The target is the antagonist of anti-sigma factor from Leptospira.

Target sequence: MSFSLYTDFQESEVPVLKVKIEDELTIYEASQFKEKIDLILQNSATVLEIDIFKIQKIDTSCLQILLSFKKVALTKYEQVRFVNFSNNVLSLIDLYNLSDFFRDSIRPSKEEVPEKEVKY

Starting nanobody, numbered sequentially: QLQLQESGPGLVKPSETLSLTCTVSGGSLLVPGQPWSWIRQPPGKGLEWIGHIGSKRRTIYNPSLENRVTISVDTSKNQFSLKLSSVTAADTAVYYCARPDLGPSESENKTYRGQGTLVTVSS

The two are predicted to dock like this:
Amino acid sequence: MSFSLYTDFQESEVPVLKVKIEDELTIYEASQFKEKIDLILQNSATVLEIDIFKIQKIDTSCLQILLSFKKVALTKYEQVRFVNFSNNVLSLIDLYNLSDFFRDSIRPSKEEVPEKEVKY
Amino acid sequence: QLQLQESGPGLVKPSETLSLTCTVSGGSLLVPGQPWSWIRQPPGKGLEWIGHIGSKRRTIYNPSLENRVTISVDTSKNQFSLKLSSVTAADTAVYYCARPDLGPSESENKTYRGQGTLVTVSS
Repeated sequence: MSFSLYTDFQESEVPVLKVKIEDELTIYEASQFKEKIDLILQNSATVLEIDIFKIQKIDTSCLQILLSFKKVALTKYEQVRFVNFSNNVLSLIDLYNLSDFFRDSIRPSKEEVPEKEVKY
Repeated sequence: QLQLQESGPGLVKPSETLSLTCTVSGGSLLVPGQPWSWIRQPPGKGLEWIGHIGSKRRTIYNPSLENRVTISVDTSKNQFSLKLSSVTAADTAVYYCARPDLGPSESENKTYRGQGTLVTVSS
């Protein structure tokens, strides 16, 4: 069982809460992941930015936690952006037809340049 | 042409409620998807976001102030307001109302703000 979740609050005219999630998010981490990510709902900002580049594994249980989290987070944050999609995460998004759910924030990582860019 | 103008008392006594109004001209408060914010700058310090009223009339506040702050809107007057209760000398600041235009990335955010109004909390 191993994931990391870090937060960094940037105070400005447009405050941003930056979150970084790393390592493994499978059924074995799901209970602790939900508990820890739901703490973000006790905070507020204009933008919530979630960096997922270093997620090494994610299964359907933790993906559903993320989907459910985004819906609730939009009551606490004006925008919720997922950034830095790795090829692994992009493959899962494609496999489950979740492109529309993430469309605001889909950009390839610097290290994994796809043949086409998706622009929104 | 968009203009935001803060108004309200410049002096407030400790323990009382600070009350400010922002009048918006050259644009409408009812722009879909548009948050409207209050920010402040204490003397010699950086900007502090107070909160905003969002696109669906949801208020979102800085957690450090959330127990004391209320932001409301009066669409008939094209105004939104700030109330900050139980003030102390630490609440002395220049207060600004603002329209944050959110871009696709943080570097593309732009903010339209008023000239600001100094509010002093003093006996």

All structures and changes in binding are computed predictions, unconfirmed by measurement.

Step 1. How does the CDR2 substitution I60H compare with the starting nanobody?

Prediction: It ranks far lower. Binder Ile60 rests against target Ser44, Lys76 and Tyr77, where a more polar ring may fit poorly. The variant cannot be placed reliably, and the start remains the parent sequence.

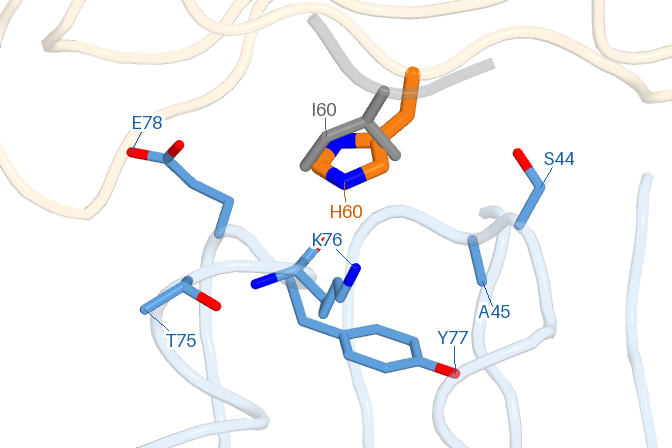
I60H near target Ser44, Lys76 and Tyr77, with the old side chain gray, the new one orange and target residues blue. Throughout, dashed lines are the polar contacts of just the one model drawn; some don't hold up in repeat predictions, and the text doesn't count them.

Step 2. What do P100I and E106P do in CDR3?

Prediction: The pair ranks higher and becomes the parent sequence. Binder Pro100 only grazes target Val14, whereas Ile100 lies against both Glu13 and Val14. Binder Pro106 gives up a salt bridge to target Lys18. The nanobody shifts, and its Gly33 backbone gains a hydrogen bond to target Glu78. Added nonpolar contact may outweigh the lost bridge, though neither substitution is tested alone.

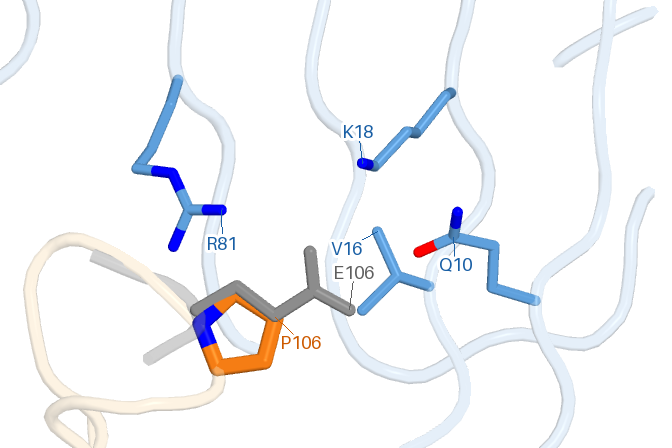
E106P near target Lys18 and Arg81.

Step 3. How do H52W in CDR2 and L102N in CDR3 fare?

Prediction: They rank far lower, with no dependable binding pose. Binder His52 hydrogen-bonds to target Thr46, while Leu102 nestles among target Val14, Val47, Glu78 and Gln79. Tryptophan may crowd the first site, or polar asparagine may suit the valines poorly.

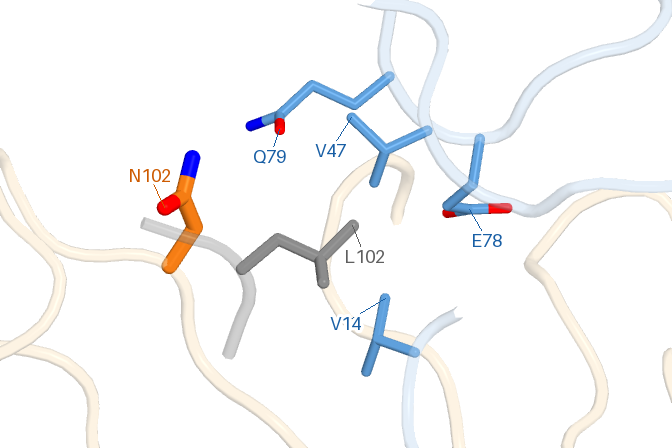
L102N laid onto the parent's pose, near target Val14, Val47 and Gln79.

Step 4. Where does P104E in CDR3 rank?

Prediction: About level with the parent sequence, which is kept. Binder Glu104 retains the backbone hydrogen bond to target Arg81 and adds a salt bridge to Arg107. The cost of stripping water from both charges may cancel their attraction.

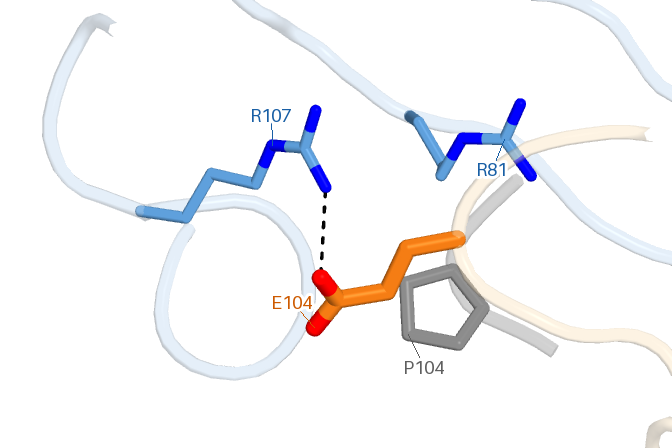
P104E beside target Arg81 and Arg107.

Step 5. What follows from K56Q in CDR2 with I100V in CDR3?

Prediction: The variant ranks lower. Binder Lys56 leans on Thr75 in a target helix, which Gln56 merely brushes. Binder Val100, one carbon smaller than isoleucine, loses target Glu13 and hardly reaches Val14. Looser packing at either site could be responsible.

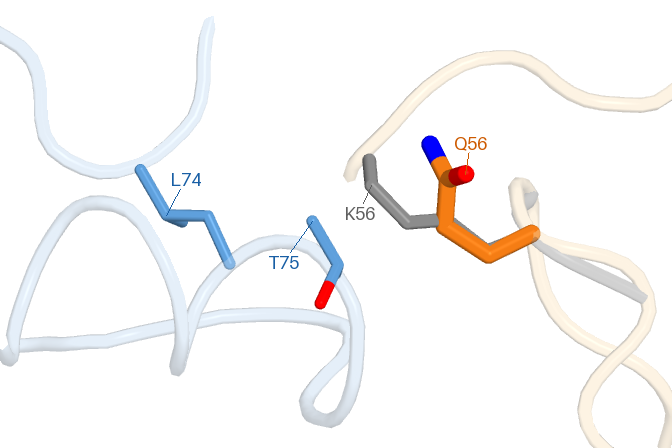
K56Q near target Leu74 and Thr75, with the parent laid onto the new pose.

Step 6. What about S37Y in CDR1 with L102V in CDR3?

Prediction: This ranks far lower, and no trustworthy complex emerges. Binder Ser37 sits at the edge of target Glu13, where tyrosine may lack room. Valine keeps binder position 102 nonpolar but may be too short to replace leucine against the target's valines.

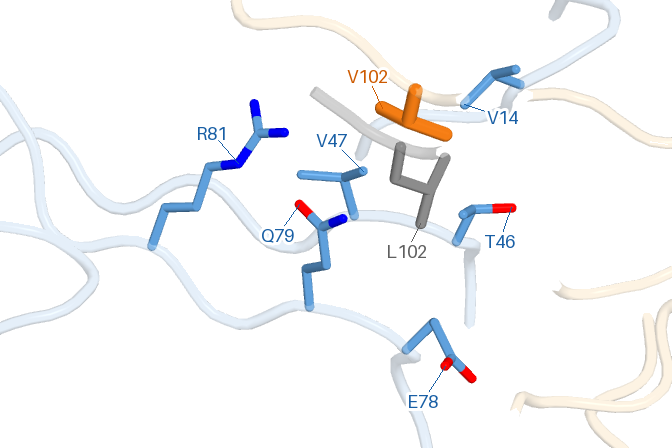
L102V among target Val14, Val47, Glu78 and Gln79.

Step 7. How does I60H in CDR2 fare in the current parent sequence?

Prediction: It ranks higher and is carried forward. Since the shift in step 2, binder Ile60 faces target Pro15, Ser44 and Ala45. Histidine keeps the Pro15 contact and hydrogen-bonds to target Glu11 and the Ser12 backbone, while binder His52 gains a bond to the target's Glu13 backbone. The substitution that ranks far lower in step 1 probably helps here because polar partners are now within reach.

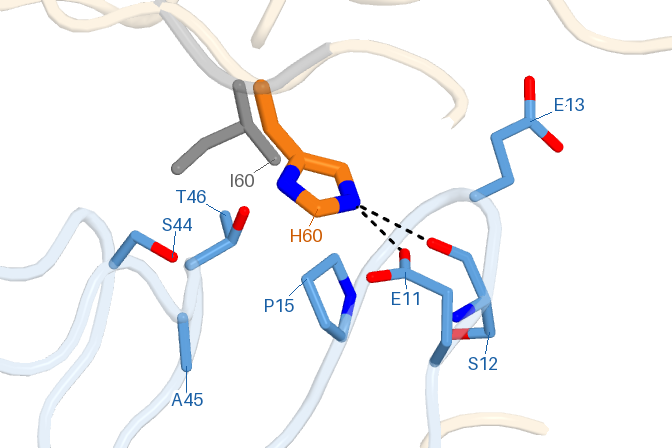
I60H beside target Glu11, Ser12 and Pro15.

Step 8. What is the effect of I100Y and S105N in CDR3?

Prediction: The design ranks far lower. Binder Tyr100 keeps target Val14 but loses Glu13, and binder position 105 stays peripheral. The nanobody moves, breaking the hydrogen bonds gained in step 7, perhaps to accommodate the bulky ring.

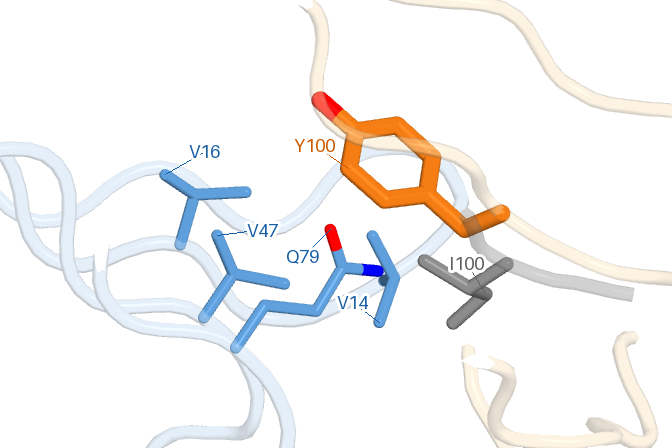
I100Y near target Val14 and Val47, with the parent laid onto the new pose.

Step 9. How do the CDR2 substitutions K56Y and H60S compare?

Prediction: Together they rank lower. Binder Tyr56 lets go of target Thr75, and Ser60 seems too short to replace histidine's bonds to target Glu11 and Ser12. The pose changes, also costing binder Gly33 its bond to target Glu78.

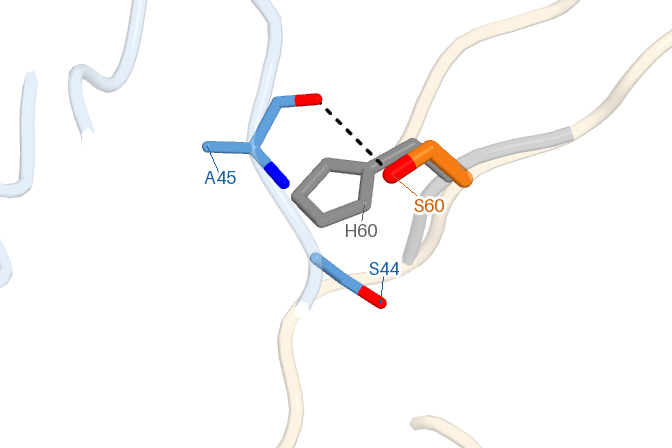
H60S near target Ser44 and Ala45, with the parent laid onto the new pose.

Step 10. What happens with I100K and S105T in CDR3?

Prediction: The result ranks lower. Binder Lys100 forms a salt bridge with target Glu13 and still meets Val14, while Thr105, like serine, only skims target Arg81. However, binder His60 loses its bond to target Ser12, and Leu102 loses target Glu78. The new charge pair may not repay those disturbances.

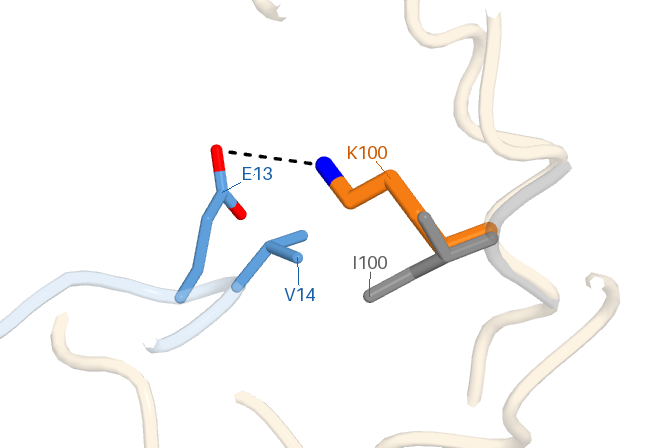
I100K near target Glu13 and Val14, with the parent laid onto the new pose.

Step 11. Where does K110R in CDR3 rank?

Prediction: Its rank is essentially unchanged, so the parent sequence stays. Neither lysine nor arginine makes lasting contact with the target, and the charge is conserved.

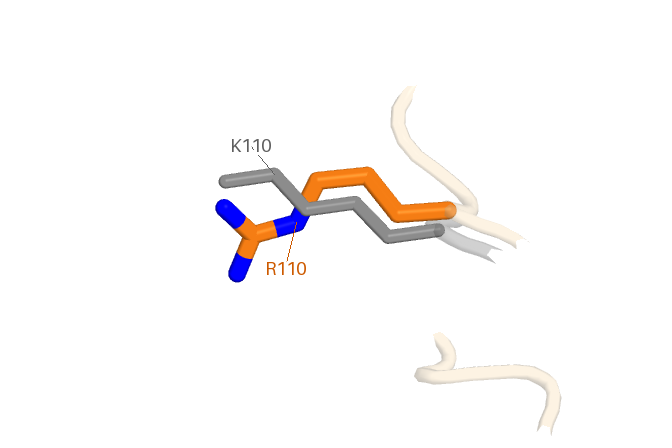
K110R, with no target residue near enough to draw.

Step 12. How do R58K in CDR2 and L102N in CDR3 fare?

Prediction: They rank far lower, without a reliable pose. Binder Arg58 hydrogen-bonds to the backbone of target Lys76, which the shorter lysine might miss. L102N also appears in step 3, casting suspicion on the loss of leucine's nonpolar contacts without isolating it.

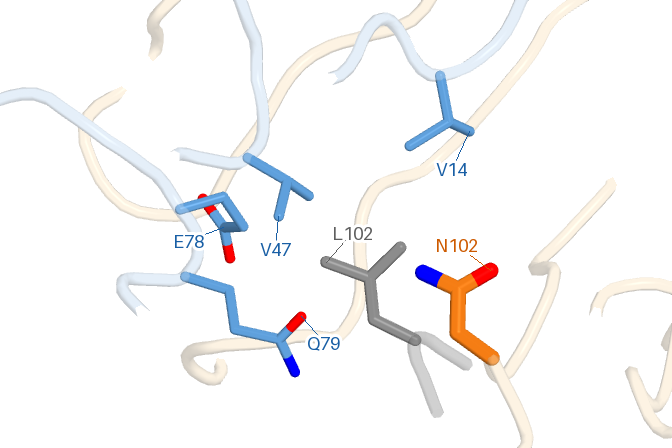
L102N laid onto the parent's pose, near target Val14, Glu78 and Gln79.

Step 13. What do S37H in CDR1 and R58Y in CDR2 do?

Prediction: This pair ranks far lower. Binder His37 gains a hydrogen bond to the target's Glu13 backbone as binder His52 loses its own, suggesting competition. Binder Tyr58 forfeits arginine's bond to target Lys76, and His60 loses its bond to target Ser12.

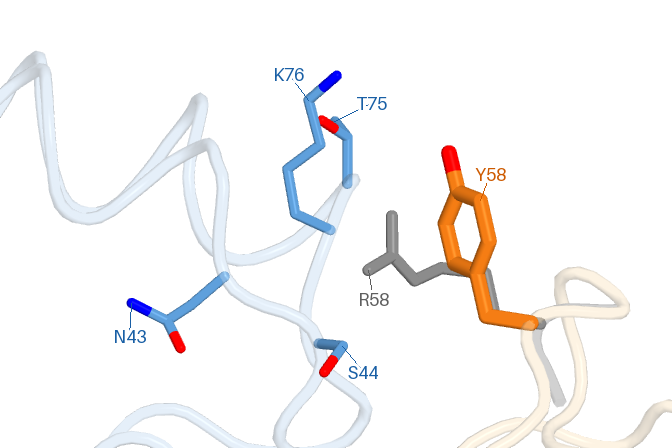
R58Y near target Thr75 and Lys76.

Step 14. What is the effect of P32E in CDR1?

Prediction: It ranks far lower. Binder Pro32 only brushes target Glu78, and Glu32 finds no steady partner. The nanobody shifts, losing its Gly33 bond to target Glu78 and bringing framework Glu48 near the like-charged target Glu11. Proline may matter by holding the loop's shape.

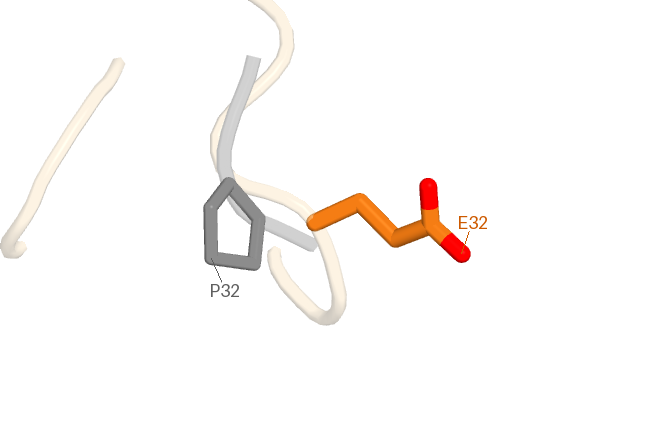
P32E, with the parent laid onto the new pose and no target residue near enough to draw.

Step 15. What about S55P in CDR2 with S105R in CDR3?

Prediction: The variant ranks far lower and cannot be positioned with confidence. Binder Ser55 hydrogen-bonds to target Glu78 through both backbone and side chain, and proline lacks both an amide hydrogen and a hydroxyl. Binder Arg105 might also repel target Arg81.

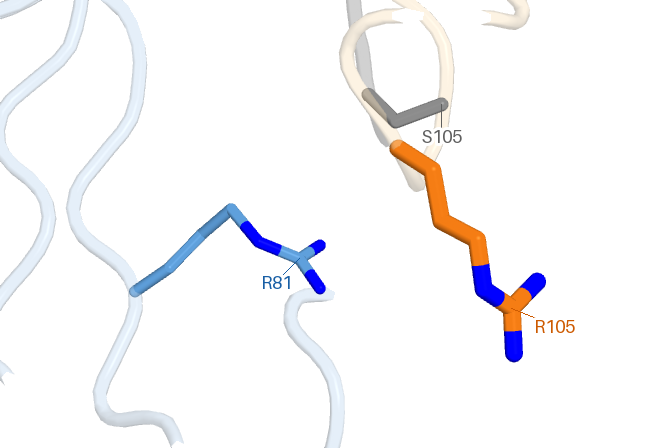
S105R beside target Arg81.

Step 16. How do H60K in CDR2 and I100Y in CDR3 compare?

Prediction: They rank far lower. Binder Lys60 trades target Glu11 and Ser12 for backbone bonds to Asn43, Ala45 and Lys76. Binder Tyr100 adds a hydrogen bond to target Glu13, while binder His52 loses its bond there. The contacts alone do not explain so large a drop.

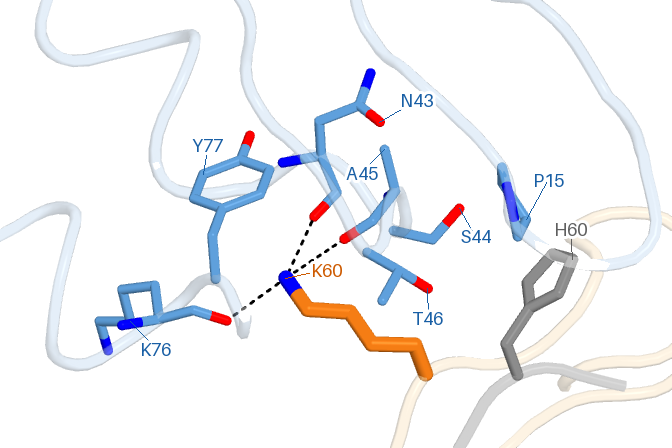
H60K near target Asn43, Ala45 and Lys76.

Step 17. What happens with G33L and P35L in CDR1?

Prediction: The pair ranks higher and is kept. Binder Leu33 preserves the backbone bond to target Glu78 and adds contact with Gln79. Where binder Pro35 scarcely reaches target Glu78, Leu35 settles against Val14, Thr46 and Glu78. Both leucines plausibly bury more surface, though their separate contributions are unknown.

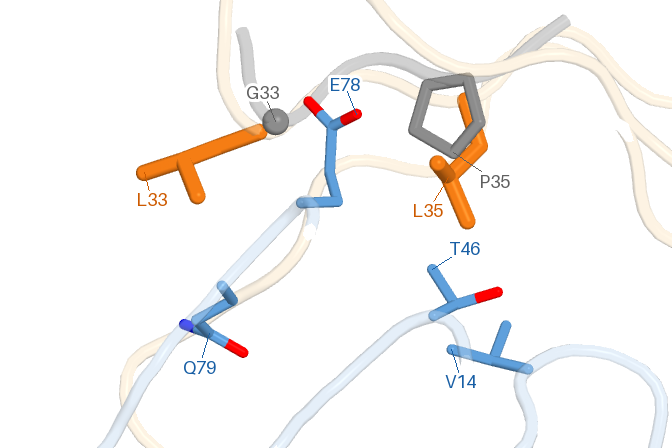
G33L and P35L beside target Val14, Thr46, Glu78 and Gln79.

The best design carries G33L, P35L, I60H, P100I and E106P. It ranks far higher than the start, and its interface is modelled with confidence.

Final sequence: QLQLQESGPGLVKPSETLSLTCTVSGGSLLVPLQLWSWIRQPPGKGLEWIGHIGSKRRTHYNPSLENRVTISVDTSKNQFSLKLSSVTAADTAVYYCARIDLGPSPSENKTYRGQGTLVTVSS

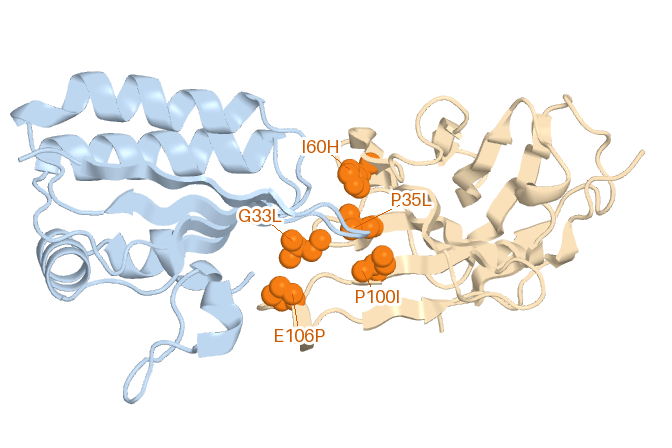
The final complex, with the target pale blue, the binder pale orange and side chains that differ from the start as orange spheres.

The predictions favor aliphatic side chains around target Val14, Thr46, Glu78 and Gln79: leucine at binder positions 33, 35 and 102, and isoleucine at 100, although this evidence comes from paired substitutions. They also favor well-placed hydrogen bonds: binder His52 to target Glu13 and Thr46, Ser55 to target Glu78, Arg58 to the target's Lys76 backbone and, once the pose allows, His60 to target Glu11 and Ser12. The binder's framework Trp49 lies along that same target loop.

They disfavor replacing binder Pro32 with glutamate, as well as combinations that put rings at 37, tyrosine at 100, proline at 55, or shorter or polar residues at 102. New salt bridges bring no predicted gain in these variants, so an added contact is best judged alongside whatever it displaces.